# Mutations in a minibinder against bacterial adenylate kinase

Target, bacterial adenylate kinase: MLYLIGGSSRSGKTTTAKRMLAETKIPYFSLDYLMMGIANGVPEMDINPTDGDFKNGQRLWKIINPLMTAMVENKIDYIIEGVQLIPSHVSQFEQYYLGNVKTCFIGIAEINIENNIDKMKFHSSMTENDGLRNLDHFQIKSELERIKTDSIRIKEECQKYNLQYFESSLNFNETIETIIAYLT

Starting binder: MKKNEEKFEQALAKLEEALLPAFKAQVERQSSSNGSSSSEQQIKQFKQLLKILRKVLKKILKKKKQ

Co-folded model of the target and the binder:
Amino acid sequence: MLYLIGGSSRSGKTTTAKRMLAETKIPYFSLDYLMMGIANGVPEMDINPTDGDFKNGQRLWKIINPLMTAMVENKIDYIIEGVQLIPSHVSQFEQYYLGNVKTCFIGIAEINIENNIDKMKFHSSMTENDGLRNLDHFQIKSELERIKTDSIRIKEECQKYNLQYFESSLNFNETIETIIAYLT
Amino acid sequence: MKKNEEKFEQALAKLEEALLPAFKAQVERQSSSNGSSSSEQQIKQFKQLLKILRKVLKKILKKKKQ
Repeated sequence: MLYLIGGSSRSGKTTTAKRMLAETKIPYFSLDYLMMGIANGVPEMDINPTDGDFKNGQRLWKIINPLMTAMVENKIDYIIEGVQLIPSHVSQFEQYYLGNVKTCFIGIAEINIENNIDKMKFHSSMTENDGLRNLDHFQIKSELERIKTDSIRIKEECQKYNLQYFESSLNFNETIETIIAYLT
Repeated sequence: MKKNEEKFEQALAKLEEALLPAFKAQVERQSSSNGSSSSEQQIKQFKQLLKILRKVLKKILKKKKQ
């Protein structure tokens, strides 16, 4: 079984993948590491990590699609998570391998930005590798606005392509439990 | 050509250099068992993923030649 966990930044993809690993012993792979590895090691592929998640997802699909194809056809159980999973690509892949792939997307389309700036600032100060660690109030607000916009688009595309979307902005821990029950 | 193969192998070496240490750190953080068969199994599955990725990249770079 191949598990695909897409969604926006900071929505709970990695948290879900870690919980699934702990419960099922199935390993997970972050597409962020693939993107960075290709950007640094294979410049001919024209991957720029700063070009935005959707554009990078479009460019990486020519690598991600045959990677996932080989995993499904060789019956390798794996969890793949990343902002680089695009709903239209994933829908097409899931239909082709029906019954061998389980997929969801996670977002924060309903986040109240003002109520969450201080929470995000506190959380990032506690996390060594958090990209928000050194950002001021306005920079954090701008980042949350970008993530909210991405989440709204992902939600709409999931509706369009009949993919499962989960909103994690309201009851995060309960939503993660629901997602795990849905995928397992 | 040997030049293209050398560039390809350098690219794969850089990719492995980026991916393998990060994955090992991830697995060690999840498993406090230290040498348990669970951690070794997950590392084995990740090496299978890297092997598949190598084959995928070889095919893509070969098509660009044509």

All structures and effects on binding described here are computed, not measured.

## 1. A22H and Q45K

Together, A22H and Q45K give a predicted gain over the starting design. In the binder's first helix, Ala22 touches only target Tyr33, whereas histidine also lies against Tyr28, Phe29 and Ser30, hydrogen-bonding to the backbones of Tyr28 and Ser30. In the second helix, Lys45 keeps glutamine's contact with target Pro27 and adds Tyr78 and a hydrogen bond to the Asp77 backbone. Binder Phe23 also meets target Phe29. Neither mutation can be credited alone, and both enter the reference, the best design so far.

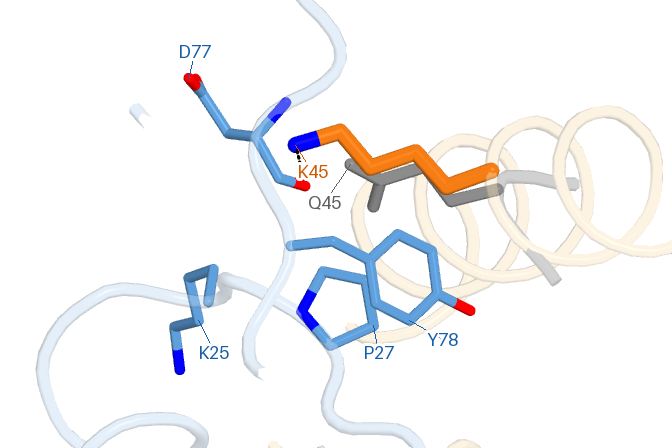
Q45K near target Pro27, Asp77 and Tyr78, with the old side chain gray, the new one orange and target residues blue. The close-ups each come from a single predicted structure, whose polar contacts are dashed; the description keeps to bonds found in a majority of the models.

## 2. F23L

F23L scores level with the reference and is not kept. The smaller leucine loses steady contact with target Phe29, while binder Leu49 gains target Met71. The aromatic contact appears dispensable, or is compensated.

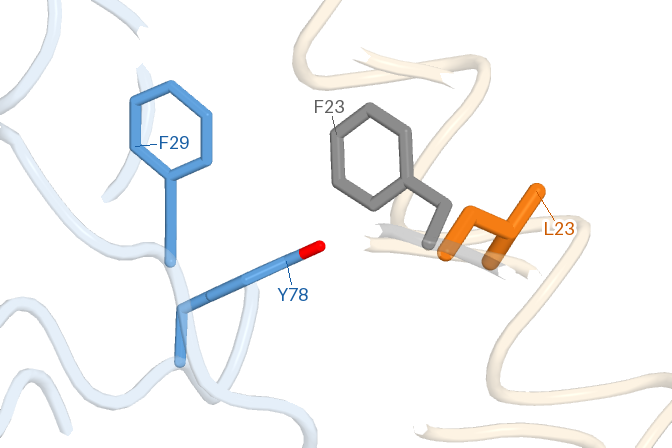
F23L beside target Phe29 and Tyr78.

## 3. K45E

K45E causes a large predicted loss and is discarded. Glutamate still touches target Pro27 but gives up Tyr78 and the bond to Asp77. Binder His22 loses its bond to target Tyr28, and binder Phe23 and Gln48 leave target Phe29 and Ile76, respectively. Repulsion from the acidic Asp77 plausibly unsettles this region.

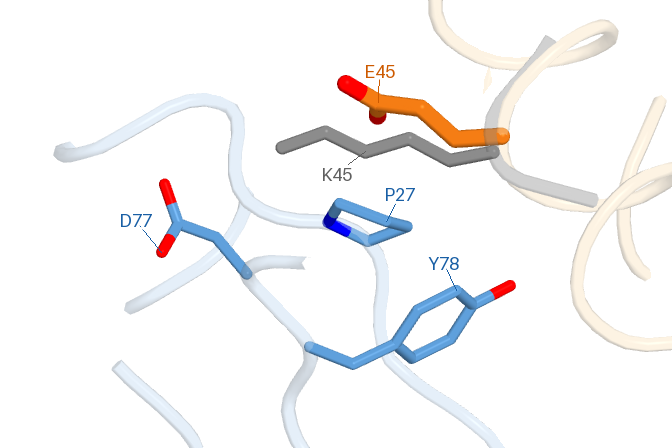
K45E with target Pro27, Asp77 and Tyr78.

## 4. L49M

The predicted effect of L49M is neutral, so leucine stays. Methionine retains target Phe29 and Tyr78 and adds Met71, while binder Lys45 reaches target Ile76. Hydrogen bonds to the target backbone at Tyr28 and Asp77 disappear, perhaps offsetting the extra packing.

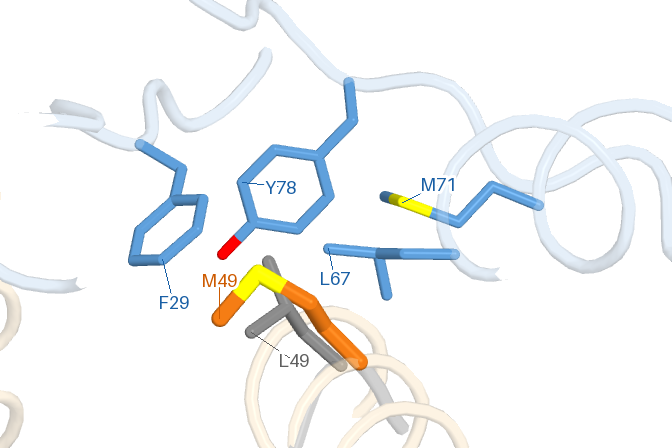
L49M among target Phe29, Leu67, Met71 and Tyr78.

## 5. A11I and Q26Y

With A11I and Q26Y, the design scores far below the reference and is dropped. In the reference, binder Ala11 rests on target Val42, and binder Gln26 contacts target Leu21 and Tyr28, hydrogen-bonding to the latter's backbone. The variant cannot be placed reliably on the target, so its contacts are unknown. Crowding by either larger side chain is only a conjecture.

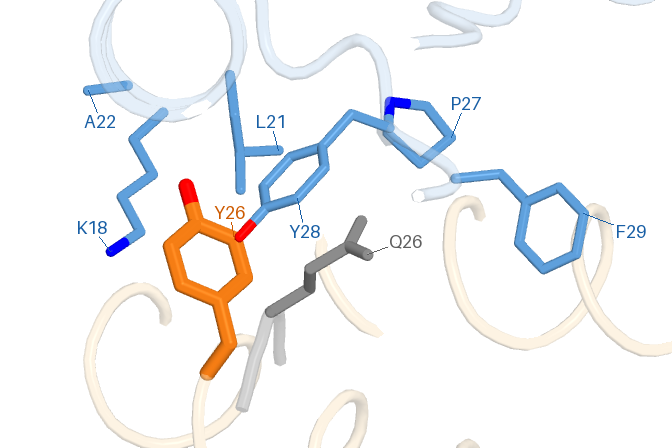
Q26Y overlaid on the earlier design's pose, near target Leu21, Pro27 and Tyr28.

## 6. F23M, Q26W and I60W

F23M, Q26W and I60W are together predicted to destabilize the complex greatly, and none is retained. Binder Met23 loses target Phe29, and binder Trp26 keeps target Leu21 but neither touches nor bonds to Tyr28. Binder Trp60 adds target Glu44 and Lys62 to isoleucine's contacts with Met45 and Ile63. Since round 2 tolerates losing the Phe29 contact, replacing Gln26 is a likelier cause than F23M, although Trp60 may contribute.

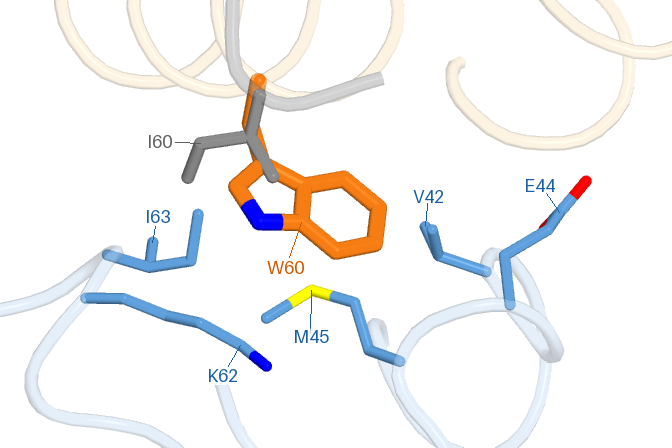
I60W with target Glu44, Met45, Lys62 and Ile63.

## 7. A11S

Predicted affinity rises with A11S, which joins the reference. Serine touches target Val42 just as alanine does, so the local contact does not explain the gain. In the other helix, binder Leu61 now meets target Met45, and binder Lys64 forms a salt bridge with target Asp46, suggesting a subtle shift in how the binder sits.

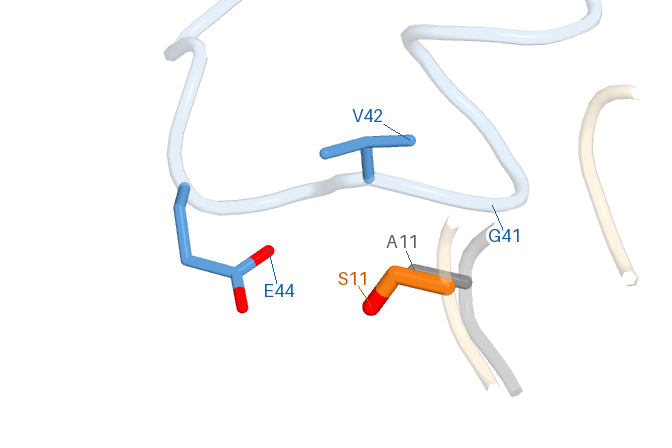
A11S beside target Gly41, Val42 and Glu44.

## 8. S38E and V56I

Combining S38E and V56I leaves predicted affinity essentially unchanged, and the reference stands. Binder Ser38 only grazes target Lys25, whereas glutamate rests against it, though without a salt bridge. Binder Ile56 adds target Leu67 to valine's contacts with Ile63 and Pro66. More contact brings no evident benefit here.

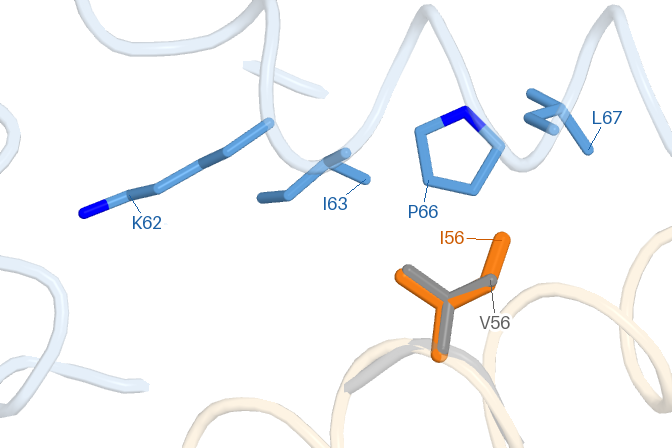
V56I near target Ile63, Pro66 and Leu67.

## 9. R29F

R29F yields neither a predicted gain nor a loss and is set aside. Binder Arg29 lies against target Lys18, bringing two positive charges together. Phenylalanine removes that pairing and covers the nonpolar target residues Leu21 and Ala22, while binder Ile60 loses target Lys62. The seemingly better chemical match is not enough in this design.

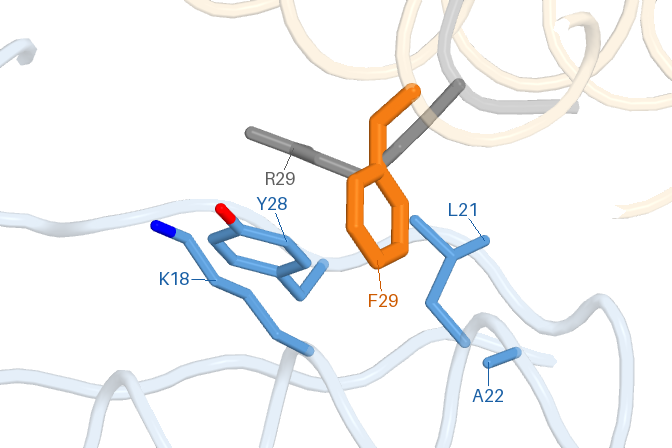
R29F with target Lys18, Leu21 and Ala22.

## 10. L19V, I52E and K64I

The predicted effect of L19V, I52E and K64I is negative, and the reference is retained. Binder Val19 preserves leucine's contacts with target Phe29 and Tyr33. Binder Glu52 keeps target Ala70 but loses Leu67. Binder Ile64 merely touches target Glu44, forfeiting lysine's hydrogen bond to that backbone and its salt bridge with Asp46. Placing a carboxylate on the nonpolar patch opposite position 52 is a plausible cost, but it is not isolated.

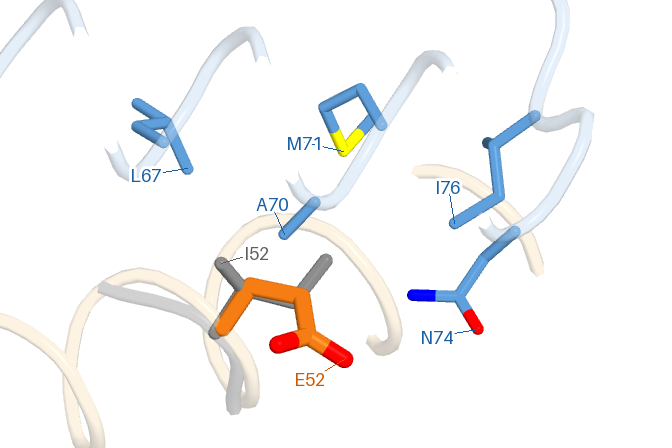
I52E among target Leu67, Ala70 and Met71.

## 11. I60E and K64I

The pair I60E and K64I scores about the same as the reference and is not adopted. Binder Glu60 maintains contact with target Met45, Lys62 and Ile63. Binder Ile64 trades lysine's polar bonds for packing against target Met45, and binder Gln30 gains a hydrogen bond to target Lys25. Lys64 thus seems replaceable, which points toward positions 19 or 52 in round 10.

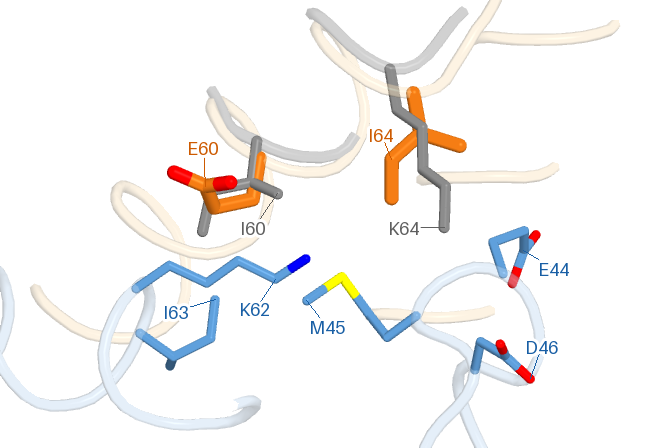
I60E and K64I with target Glu44, Met45, Asp46, Lys62 and Ile63.

## 12. V56I

On its own, V56I has no appreciable predicted effect, so valine remains. The extra carbon again reaches target Leu67 while Ile63 and Pro66 stay in contact. This hydrophobic site appears to accept either branched side chain.

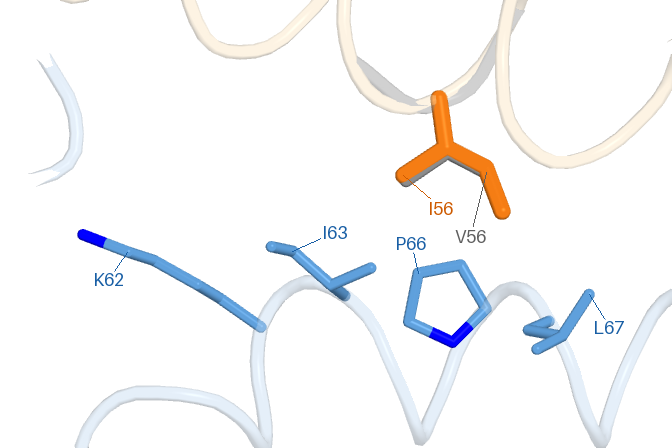
V56I facing target Lys62, Ile63, Pro66 and Leu67.

## 13. Q26K and K64A

With Q26K and K64A, predicted affinity falls sharply, and both are rejected. Binder Lys26 still touches and hydrogen-bonds to target Tyr28, but loses glutamine's backbone bond and its contact with Leu21. Nearby, binder His22 disengages from target Tyr28 and Phe29. Binder Ala64 makes no lasting contact. Because round 11 tolerates losing lysine's bonds at position 64, disruption around position 26 is the likelier explanation.

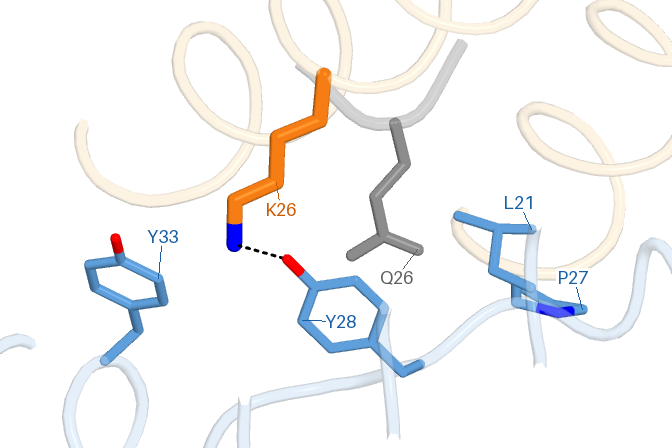
Q26K near target Leu21, Pro27, Tyr28 and Tyr33.

## 14. S33I, Q42V and V56I

S33I, Q42V and V56I are jointly predicted to stabilize the complex, and all enter the reference. Binder position 33 shifts its glancing contact from target Lys25 to Ala22. Binder Val42 gives up glutamine's bond to the target Lys25 backbone and only brushes Leu21, Lys25 and Pro27. Binder Ile56 again adds target Leu67, and binder Asn34 gains a hydrogen bond to the target Ala22 backbone. As V56I alone is neutral, the gain probably requires at least one of the other mutations, although their faint contacts do not explain it.

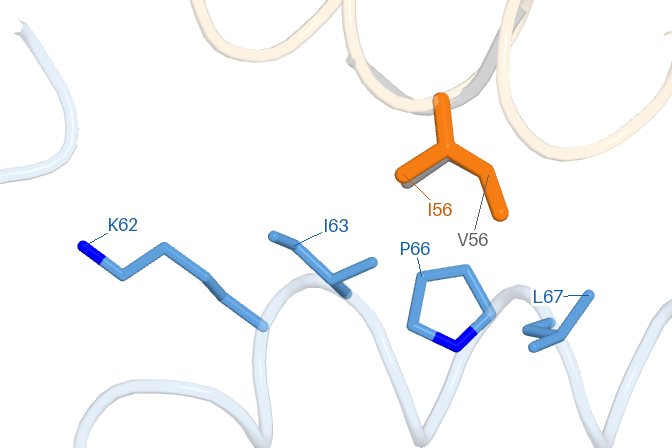
V56I alongside target Ile63, Pro66 and Leu67.

## 15. R29F, Q30V and F46Q

The variant carrying R29F, Q30V and F46Q scores above the reference and replaces it. Binder Phe29 covers target Lys18, Leu21 and Ala22 without arginine's like charge, and binder Val30 keeps glutamine's contacts with target Leu21 and Lys25. Binder position 46 stays peripheral, skimming target Tyr78 and now Pro27. The gain comes despite lost bonds to the target backbone at Ala22 and Asp77. R29F is neutral in round 9, so it may benefit from more hydrophobic neighbors, but the contributions are not separated.

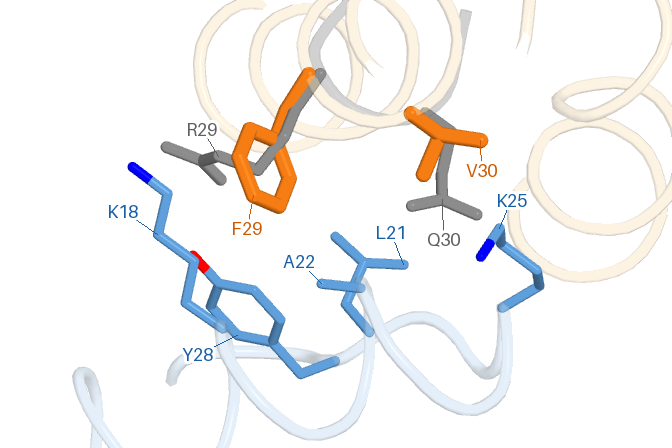
R29F and Q30V with target Lys18, Leu21, Ala22 and Lys25.

## The final design and what the predictions favor

The round 15 design is the best overall and scores far above the start. It carries A11S, A22H, R29F, Q30V, S33I, Q42V, Q45K, F46Q and V56I.

Final binder: MKKNEEKFEQSLAKLEEALLPHFKAQVEFVSSINGSSSSEQVIKKQKQLLKILRKILKKILKKKKQ

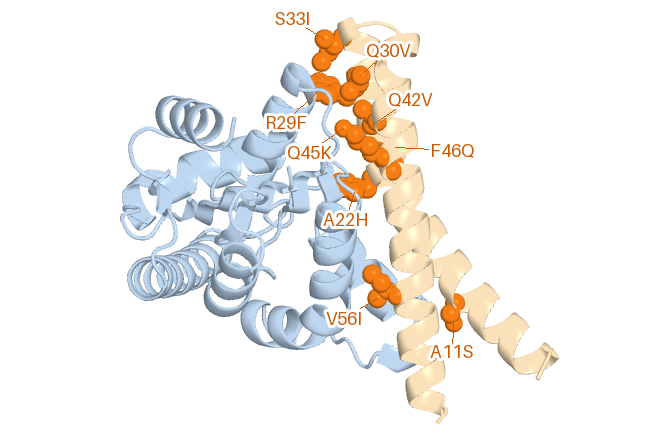
The final complex, with the target pale blue, the binder pale orange and side chains that differ from the start as orange spheres.

The predictions favor polar side chains that hydrogen-bond to the target strand from Tyr28 to Ser30, as binder His22 and Gln26 do. They also favor lysine at binder position 45, which forms a salt bridge with target Asp77 in the final model, and serine over alanine at position 11.

Hydrophobic side chains carry much of the remaining modelled interface. Binder Leu15, Leu19, Leu49, Ile52, Leu53, Ile56 and Leu57 cover a target surface that includes Phe29, Tyr33, Leu34, Ile38, Ile63 and Leu67. Nonpolar residues at binder positions 29, 30, 33 and 42, facing target Leu21, Ala22 and Lys25, are favored as parts of combinations. Binder positions 23, 60 and 64 tolerate some substitution.

The predictions argue most directly against glutamate at binder position 45. With less certainty, because other mutations accompany them, they also disfavor a bulky aromatic residue or lysine at position 26 and a negative charge at position 52.